# Fitting a minibinder to a Corynebacterium WhiB regulator

How does a small protein cover a surface that is partly oily and partly charged? This site on a WhiB family transcriptional regulator from Corynebacterium mixes aliphatic and aromatic side chains with acids, bases and exposed loop backbone. Burying the nonpolar groups generally pays, but any polar group that loses its water needs a new partner.

Every structure and every verdict on binding here is a computed prediction, not a measurement.

Target sequence: MDLRVTPGELEELRLIRAVHAALADGLCATGDASPHLWDAAVAGEPRKAVERRYAQAIAICEQCPVRQLCHGLAEALPETSGVWGGEVYEDPTKRAYQSRKTVDGRQRKARLRLKVLVRQRVACDVT

Starting minibinder, 84 residues long: SLLSHALESHKYKVLLKRYSKIADRFVERNPNNVVFYIREYYLFLMGREPSEKILQKIIDRVKKEWKPGENEIIRRIVEEVILQ

A model of the two together, with the target as the first chain:
Amino acid sequence: MDLRVTPGELEELRLIRAVHAALADGLCATGDASPHLWDAAVAGEPRKAVERRYAQAIAICEQCPVRQLCHGLAEALPETSGVWGGEVYEDPTKRAYQSRKTVDGRQRKARLRLKVLVRQRVACDVT
Amino acid sequence: SLLSHALESHKYKVLLKRYSKIADRFVERNPNNVVFYIREYYLFLMGREPSEKILQKIIDRVKKEWKPGENEIIRRIVEEVILQ
Repeated sequence: MDLRVTPGELEELRLIRAVHAALADGLCATGDASPHLWDAAVAGEPRKAVERRYAQAIAICEQCPVRQLCHGLAEALPETSGVWGGEVYEDPTKRAYQSRKTVDGRQRKARLRLKVLVRQRVACDVT
Repeated sequence: SLLSHALESHKYKVLLKRYSKIADRFVERNPNNVVFYIREYYLFLMGREPSEKILQKIIDRVKKEWKPGENEIIRRIVEEVILQ
């Protein structure tokens, strides 16, 4: 196989795919509830309506078999907003005052944690 | 369909955005990686490899419609073939 990519890029691609496959077991994907419950607030949406649907999404996430993985993904990505793994992630503009170095450090650590979570899940499935 | 519902999900869109950013660099470095990209994107969406017939159908359309720098067309074609 003649792949003209760096090993790090291939590893990240395969990690994202593994996480996506695992999140297919998430209750936001398998349940009957609207995916909109988990979405970040959209323009014109009343604050109380957002709070109500977030409360519904959080309650579902509390029972989710992949909650920890979902949370780990949200911590590893810079643009997450909405409800992930039972936690509300605010609009990225609220984080505008954080330095780029601090954000990069948190994301690097979260990505390492995510790799551990994915490996643990794969190890349980293989045997 | 379940694929159409998933494509509208915010979490799926975030994952797709990150995946596409990385995969686009594969093709930007070497257009010969396009077949690898087609297979990986199909696998991302469907959780299984495409059949040879499906893969060839996608390749044939990409050869006709895609130009370097327009990698969203590759993704669109894969999605269209899956949803037909």

Each variant makes one change to the binder and is compared with the running best, initially the starting design.

1. Asn33Leu replaces an amide in the binder's second helix that hydrogen bonds to the backbone of target Arg4. The predicted effect is negative, and Asn33 stays. The variant cannot be placed reliably on the target, so its contacts are unknown, but leucine's inability to make that side-chain hydrogen bond is a plausible cause.

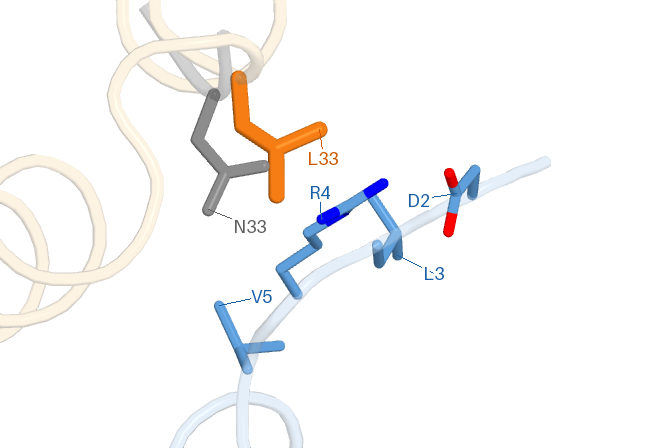
Asn33Leu overlaid on the earlier design's pose, with the old side chain gray, the new one orange, and target Asp2, Leu3, Arg4 and Val5 blue. These views use one predicted model apiece and draw its polar contacts as dashes; the text goes by what most predictions agree on, which may be fewer bonds.

2. Lys13Arg alters a first-helix residue that has no lasting contact with the target. Predicted binding is essentially unchanged, so the lysine remains. Arginine finds no steady partner either, which probably explains why exchanging these positive charges matters so little.

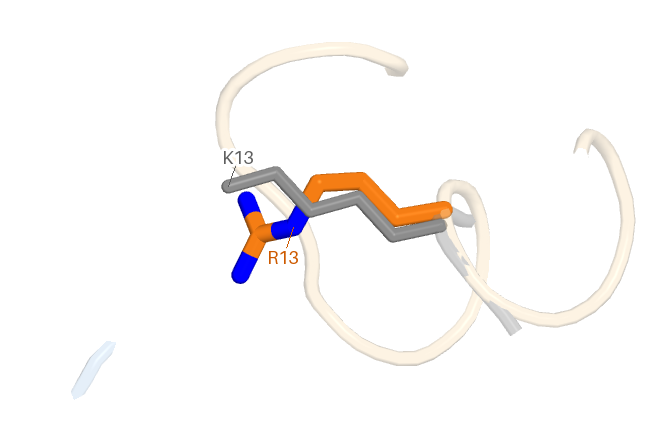
Lys13Arg, with no target residue near enough to be drawn.

3. His5Pro changes a binder loop residue that rests against target Pro35. The modelled interaction gets stronger, and this variant becomes the running best. Proline makes no persistent target contact, although binder Leu15 now meets target Ile16. The benefit may be indirect, with proline's restricted backbone favoring a loop shape that helps the neighboring helix settle.

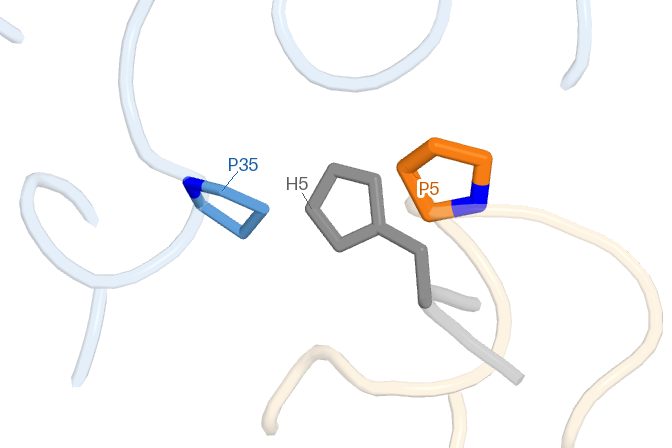
His5Pro beside target Pro35.

4. His10Lys replaces a first-helix histidine that hydrogen bonds to target Ser81. The change is computed to be unfavorable and is dropped. No dependable bound arrangement emerges, so it is only a guess that a long, positively charged side chain fits this spot poorly.

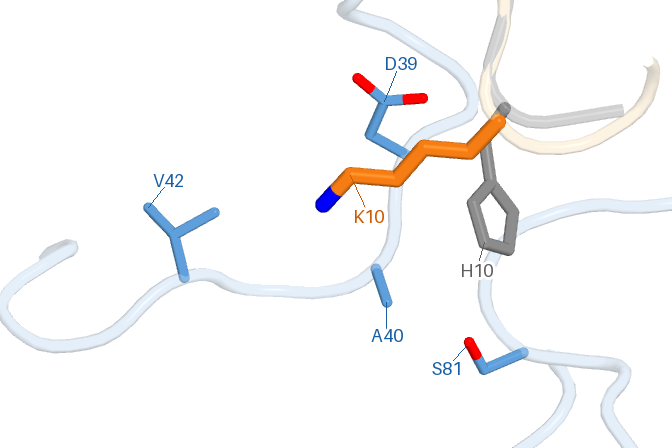
His10Lys with target Asp39, Ala40, Val42 and Ser81.

5. Phe26Ile removes a first-helix aromatic ring that lies against target Val5, Glu9 and Leu13. It is predicted to boost binding greatly and is carried forward. Isoleucine still touches Val5 and Glu9. Binder Arg29 gains a hydrogen bond to the backbone of target Arg4, while binder Arg25 loses its salt bridge to target Glu9. The smaller side chain may let this end of the helix sit better against the target's N-terminal loop.

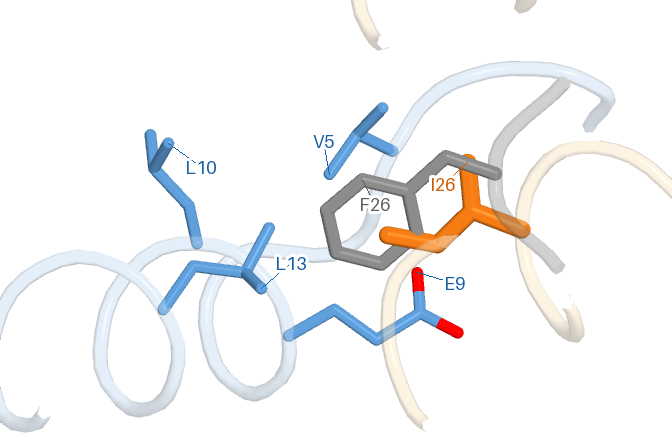
Phe26Ile among target Val5, Glu9, Leu10 and Leu13.

6. Tyr19Leu shortens a first-helix side chain that covers target Leu13 and Ile16. The predicted effect is neutral, and Tyr19 is retained. Leucine reaches only Ile16, but other contacts shift, with binder Glu40 meeting target Leu13 and binder Phe44 trading target Arg17 for Ile16. Such adjustments may offset the missing ring.

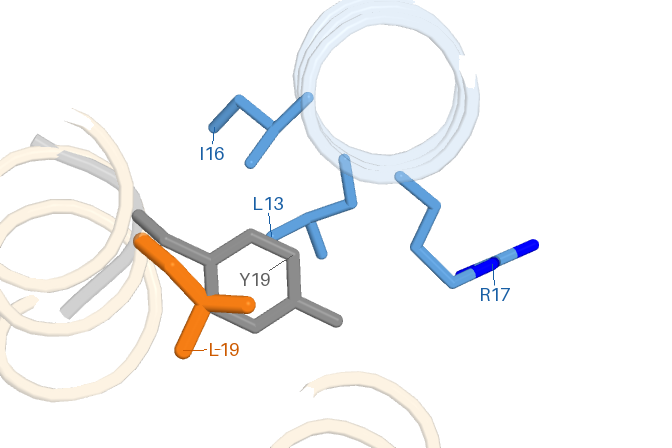
Tyr19Leu facing target Leu13, Ile16 and Arg17.

7. His10Ser removes a ring that, in the running best, hydrogen bonds to both the backbone and side chain of target Ser81. The modelled interaction holds about level, leaving His10 in place. Serine hydrogen bonds to target Asp39 instead, so one polar attachment seems able to stand in for another.

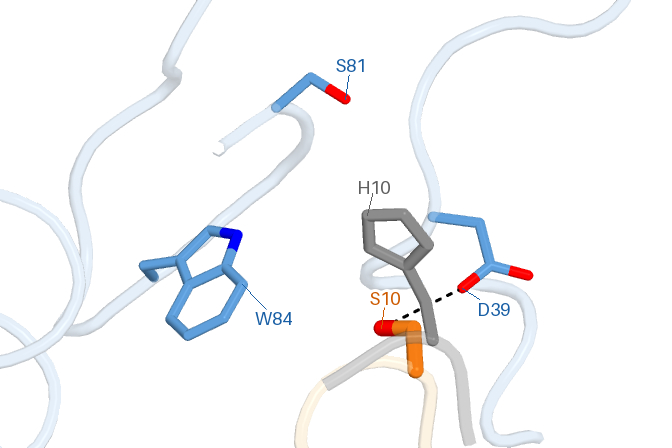
His10Ser near target Asp39, Ser81 and Trp84.

8. Phe44Tyr adds a hydroxyl to a second-helix ring that leans on target Arg17 and His20. It makes little computed difference and is not adopted. Tyrosine keeps those contacts and adds target Ile16, while binder Tyr12 picks up target Leu23 and the backbone of Ala24. The ring common to both side chains probably does the useful work.

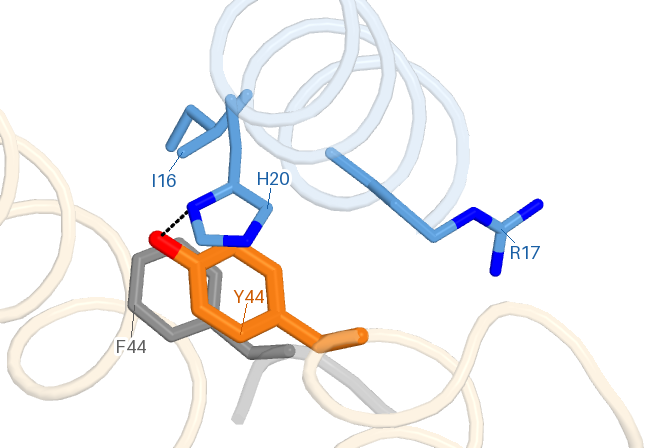
Phe44Tyr against target Ile16, Arg17 and His20.

9. Glu40Gly deletes a second-helix side chain that forms a salt bridge with target Arg17. The predicted effect is strongly negative, so Glu40 stays. The variant's position on the target is too uncertain to read contacts from. Glycine cannot pair with arginine and also tends to destabilize helices, and either could contribute.

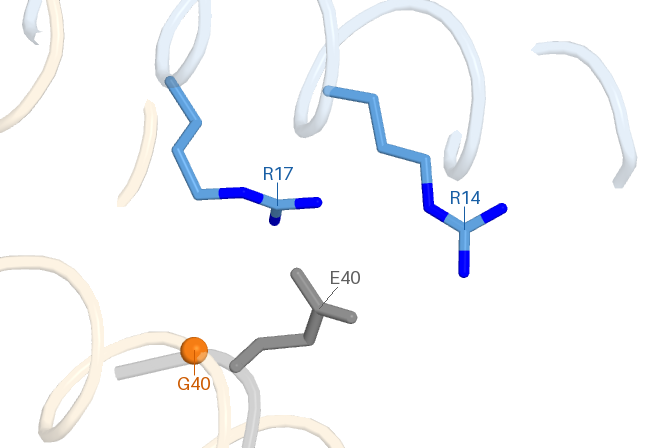
Glu40Gly overlaid on the earlier design's pose, with target Arg14 and Arg17.

10. Phe44Asn puts a small amide in place of the ring lying against target Arg17 and His20. The modelled interaction gets much weaker, and the running best is unchanged. Asn44 hydrogen bonds to target His20 through its own backbone, but the packing is gone. Since tyrosine is tolerated here, the likely cost is the loss of a broad aromatic face.

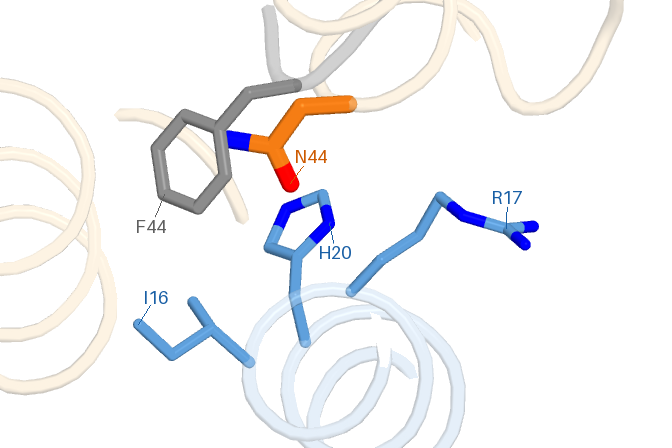
Phe44Asn with target Ile16, Arg17 and His20.

11. Lys11Phe replaces a first-helix lysine that touches target Cys70 and Trp84 and hydrogen bonds to the backbone of Val83. This is computed to be favorable and joins the running best. The ring nestles among target His20, Leu23, Cys28, Ala29 and Trp84. Binder Ala6 also gains target Ala24, and binder His10 gains target Cys28 and Trp38. Filling this largely nonpolar pocket apparently outweighs the lost hydrogen bond.

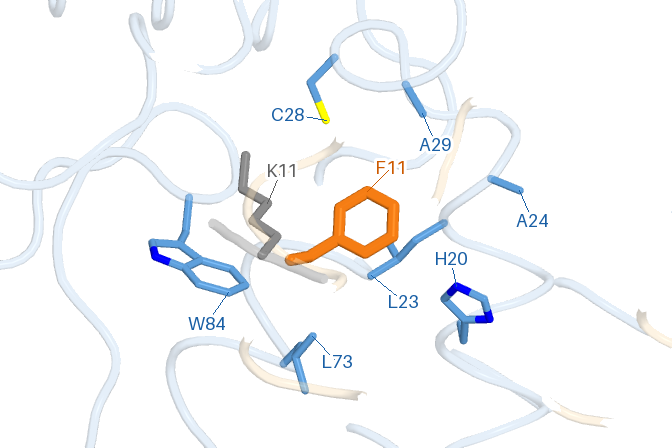
Lys11Phe among target His20, Leu23, Cys28, Ala29 and Trp84.

12. Phe11His exchanges the ring in that pocket, bordered by target His20, Leu23, Cys28, Ala29 and Trp84, for an imidazole. The change is predicted to diminish binding, and Phe11 remains. Histidine holds on to only Leu23 and Trp84, and binder His10 loses target Cys28. A smaller, more polar ring probably fills the space less well.

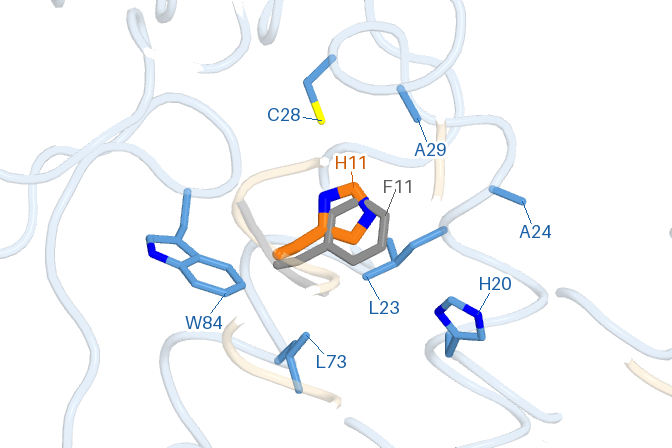
Phe11His with target His20, Leu23, Cys28, Ala29 and Trp84.

13. Ser9Asp introduces a negative charge where the binder's loop meets target Cys28 and Ala29. It is computed to be highly unfavorable and is set aside. Aspartate only grazes Ala29, while binder Ala6 loses target Ala24 and binder His10 loses target Cys28 and Trp38. A carboxylate is costly to bury without a partner, so the loop may shift to keep it in water.

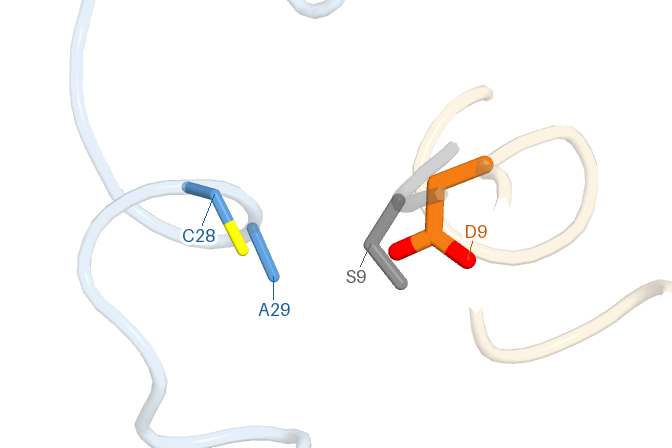
Ser9Asp beside target Cys28 and Ala29.

14. Lys13Arg is now made in a design where the lysine just brushes target Asp39. Predicted binding stays about the same, and Lys13 is kept. Arginine does form a salt bridge with Asp39, but the attraction may only repay the cost of shedding water and immobilizing a flexible side chain.

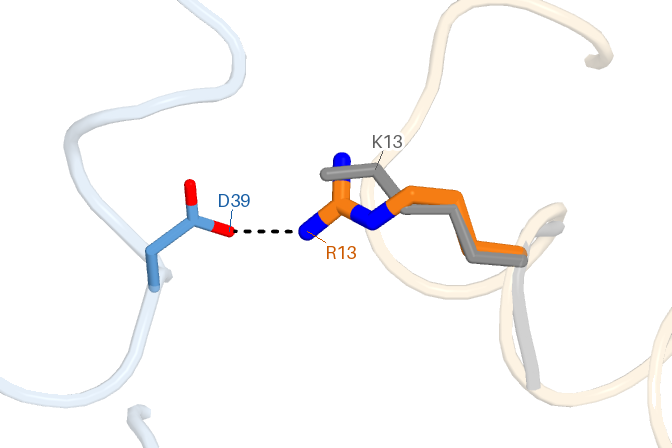
Lys13Arg next to target Asp39.

15. Ser9Ile places a branched hydrocarbon where serine contacts target Cys28 and Ala29. The modelled interaction gets weaker, so serine stays. Isoleucine keeps those neighbors and reaches target Pro35, yet binder Ala6, His10 and Phe11 lose target Ala24, Cys28 and His20, respectively. Despite some gains elsewhere, the added bulk seems to unseat nearby packing.

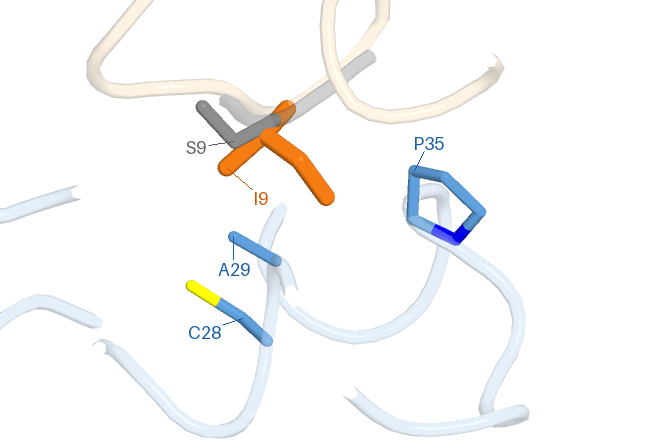
Ser9Ile with target Cys28, Ala29 and Pro35.

16. Tyr12Gly strips away a first-helix ring that rests on target His20. The predicted effect is positive, making this the running best. Glycine scarcely reaches His20, but binder Leu7 now lies against that residue. Binder Pro5 also meets target Ala29, and binder Tyr19 hydrogen bonds to target Arg17, although binder Phe44 loses its backbone hydrogen bond to target His20. Extra room or backbone freedom may let the adjoining loop fit more closely.

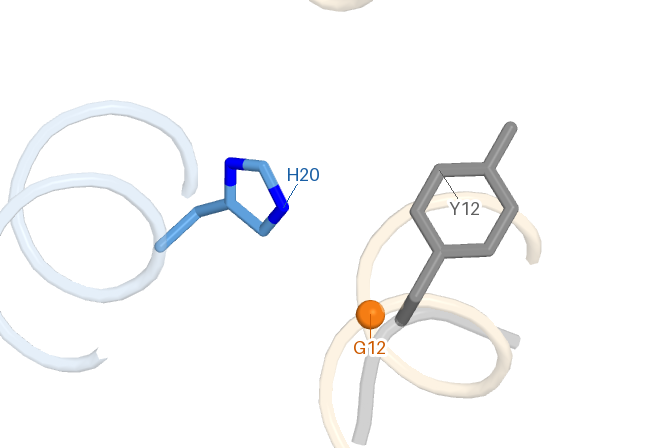
Tyr12Gly beside target His20.

17. Phe11His, this time alongside Gly12, replaces the ring contacting target His20, Leu23, Cys28, Ala29 and Trp84. The computed effect is unfavorable, and phenylalanine is retained. Histidine now sits against target Cys28, Trp38, Cys70 and Trp84 and hydrogen bonds to the backbone of Val83, while binder Val14 loses target Leu77. As with lysine, that hydrogen bond appears to be worth less than phenylalanine's nonpolar fit.

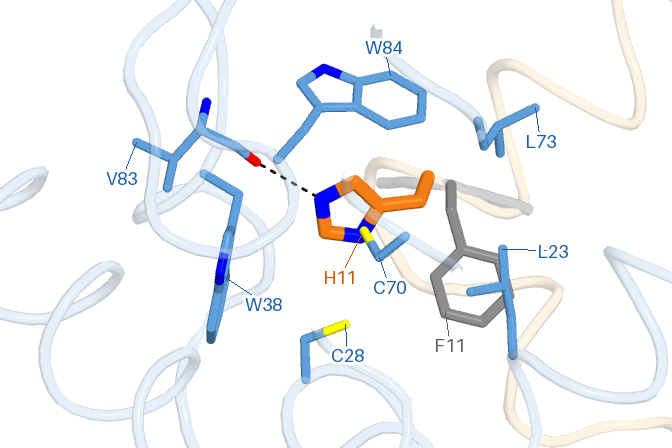
Phe11His among target Cys28, Trp38, Cys70, Val83 and Trp84.

18. Ser9Phe installs an aromatic ring at a loop position now touching target Ala29. It is predicted to diminish binding and is not carried forward. The ring spreads across target Cys28, Ala29, Pro35 and Trp38, but binder Pro5, His10 and Phe11 lose target Ala29, Cys28 and His20, respectively. Like isoleucine, it probably gains contact at its neighbors' expense.

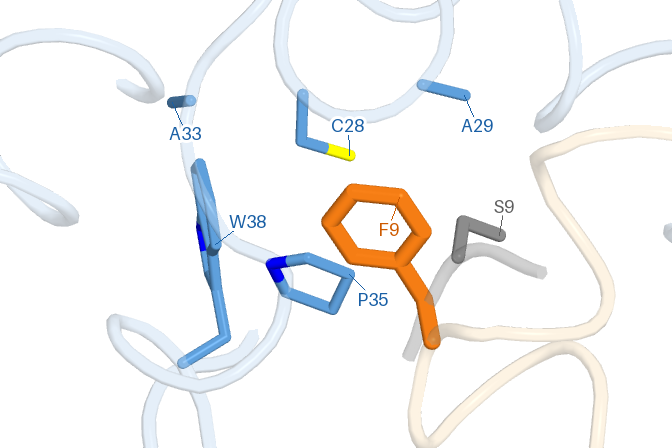
Ser9Phe with target Cys28, Ala29, Ala33, Pro35 and Trp38.

19. Leu15Asn brings an amide to a first-helix position surrounded by target Ile16, Val19, His20 and Leu73. The modelled interaction weakens, and Leu15 stays. Asparagine still touches Ile16 and His20 and hydrogen bonds to the latter, but no longer reaches Val19 or Leu73. The new bond likely cannot make up for the lost hydrophobic packing.

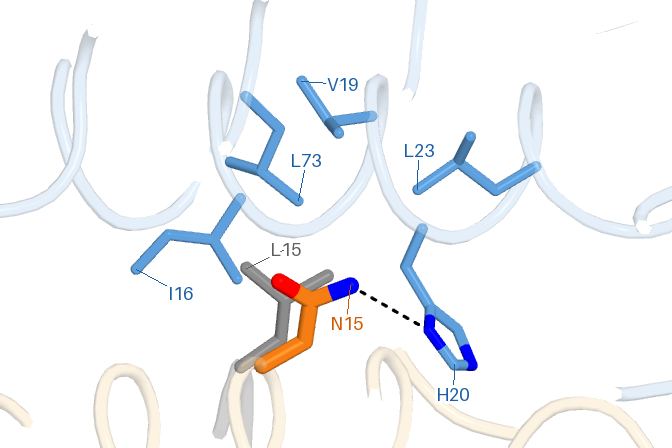
Leu15Asn among target Ile16, Val19, His20, Leu23 and Leu73.

The best design overall combines His5Pro, Lys11Phe, Tyr12Gly and Phe26Ile. It is predicted to bind far better than the start, and its interface is modelled with confidence.

Final sequence: SLLSPALESHFGKVLLKRYSKIADRIVERNPNNVVFYIREYYLFLMGREPSEKILQKIIDRVKKEWKPGENEIIRRIVEEVILQ

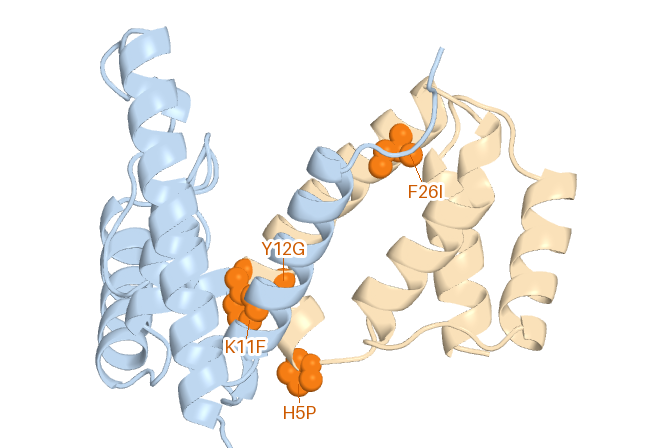
The whole final complex, with the target pale blue, the binder pale orange and the side chains that differ from the start shown as orange spheres.

For this target, the predictions favor a largely nonpolar face along the binder's first helix. Phenylalanine at position 11 suits the pocket by target Leu23, Cys28 and Trp84 better than lysine or histidine, and leucine at 15 suits target Val19 and Leu73 better than asparagine. Position 19 accepts tyrosine or leucine, while position 26 strongly prefers isoleucine to the larger phenylalanine beside target Val5. Binder Val14 and Ile22 extend this face, and binder Arg18 and Arg29 pair with target Glu12 and Glu9, though no variant tests these positions.

On the binder's second helix, the predictions favor glutamate at 40 opposite target Arg17, an aromatic ring at 44 against target Arg17 and His20, and asparagine at 33 to hydrogen bond with the target's N-terminal backbone. Near the binder's own N-terminus, they favor compact residues: proline at 5, serine at 9 and glycine at 12, with histidine or serine at 10.

The changes to avoid, by these predictions, are aspartate or bulky side chains at binder position 9, lysine at 10, leucine at 33, glycine at 40, and small polar replacements at 11, 15 or 44. An added contact is no guarantee of stronger predicted binding, and the favored side chains tend to be those that match their own patch while leaving their neighbors room to pack.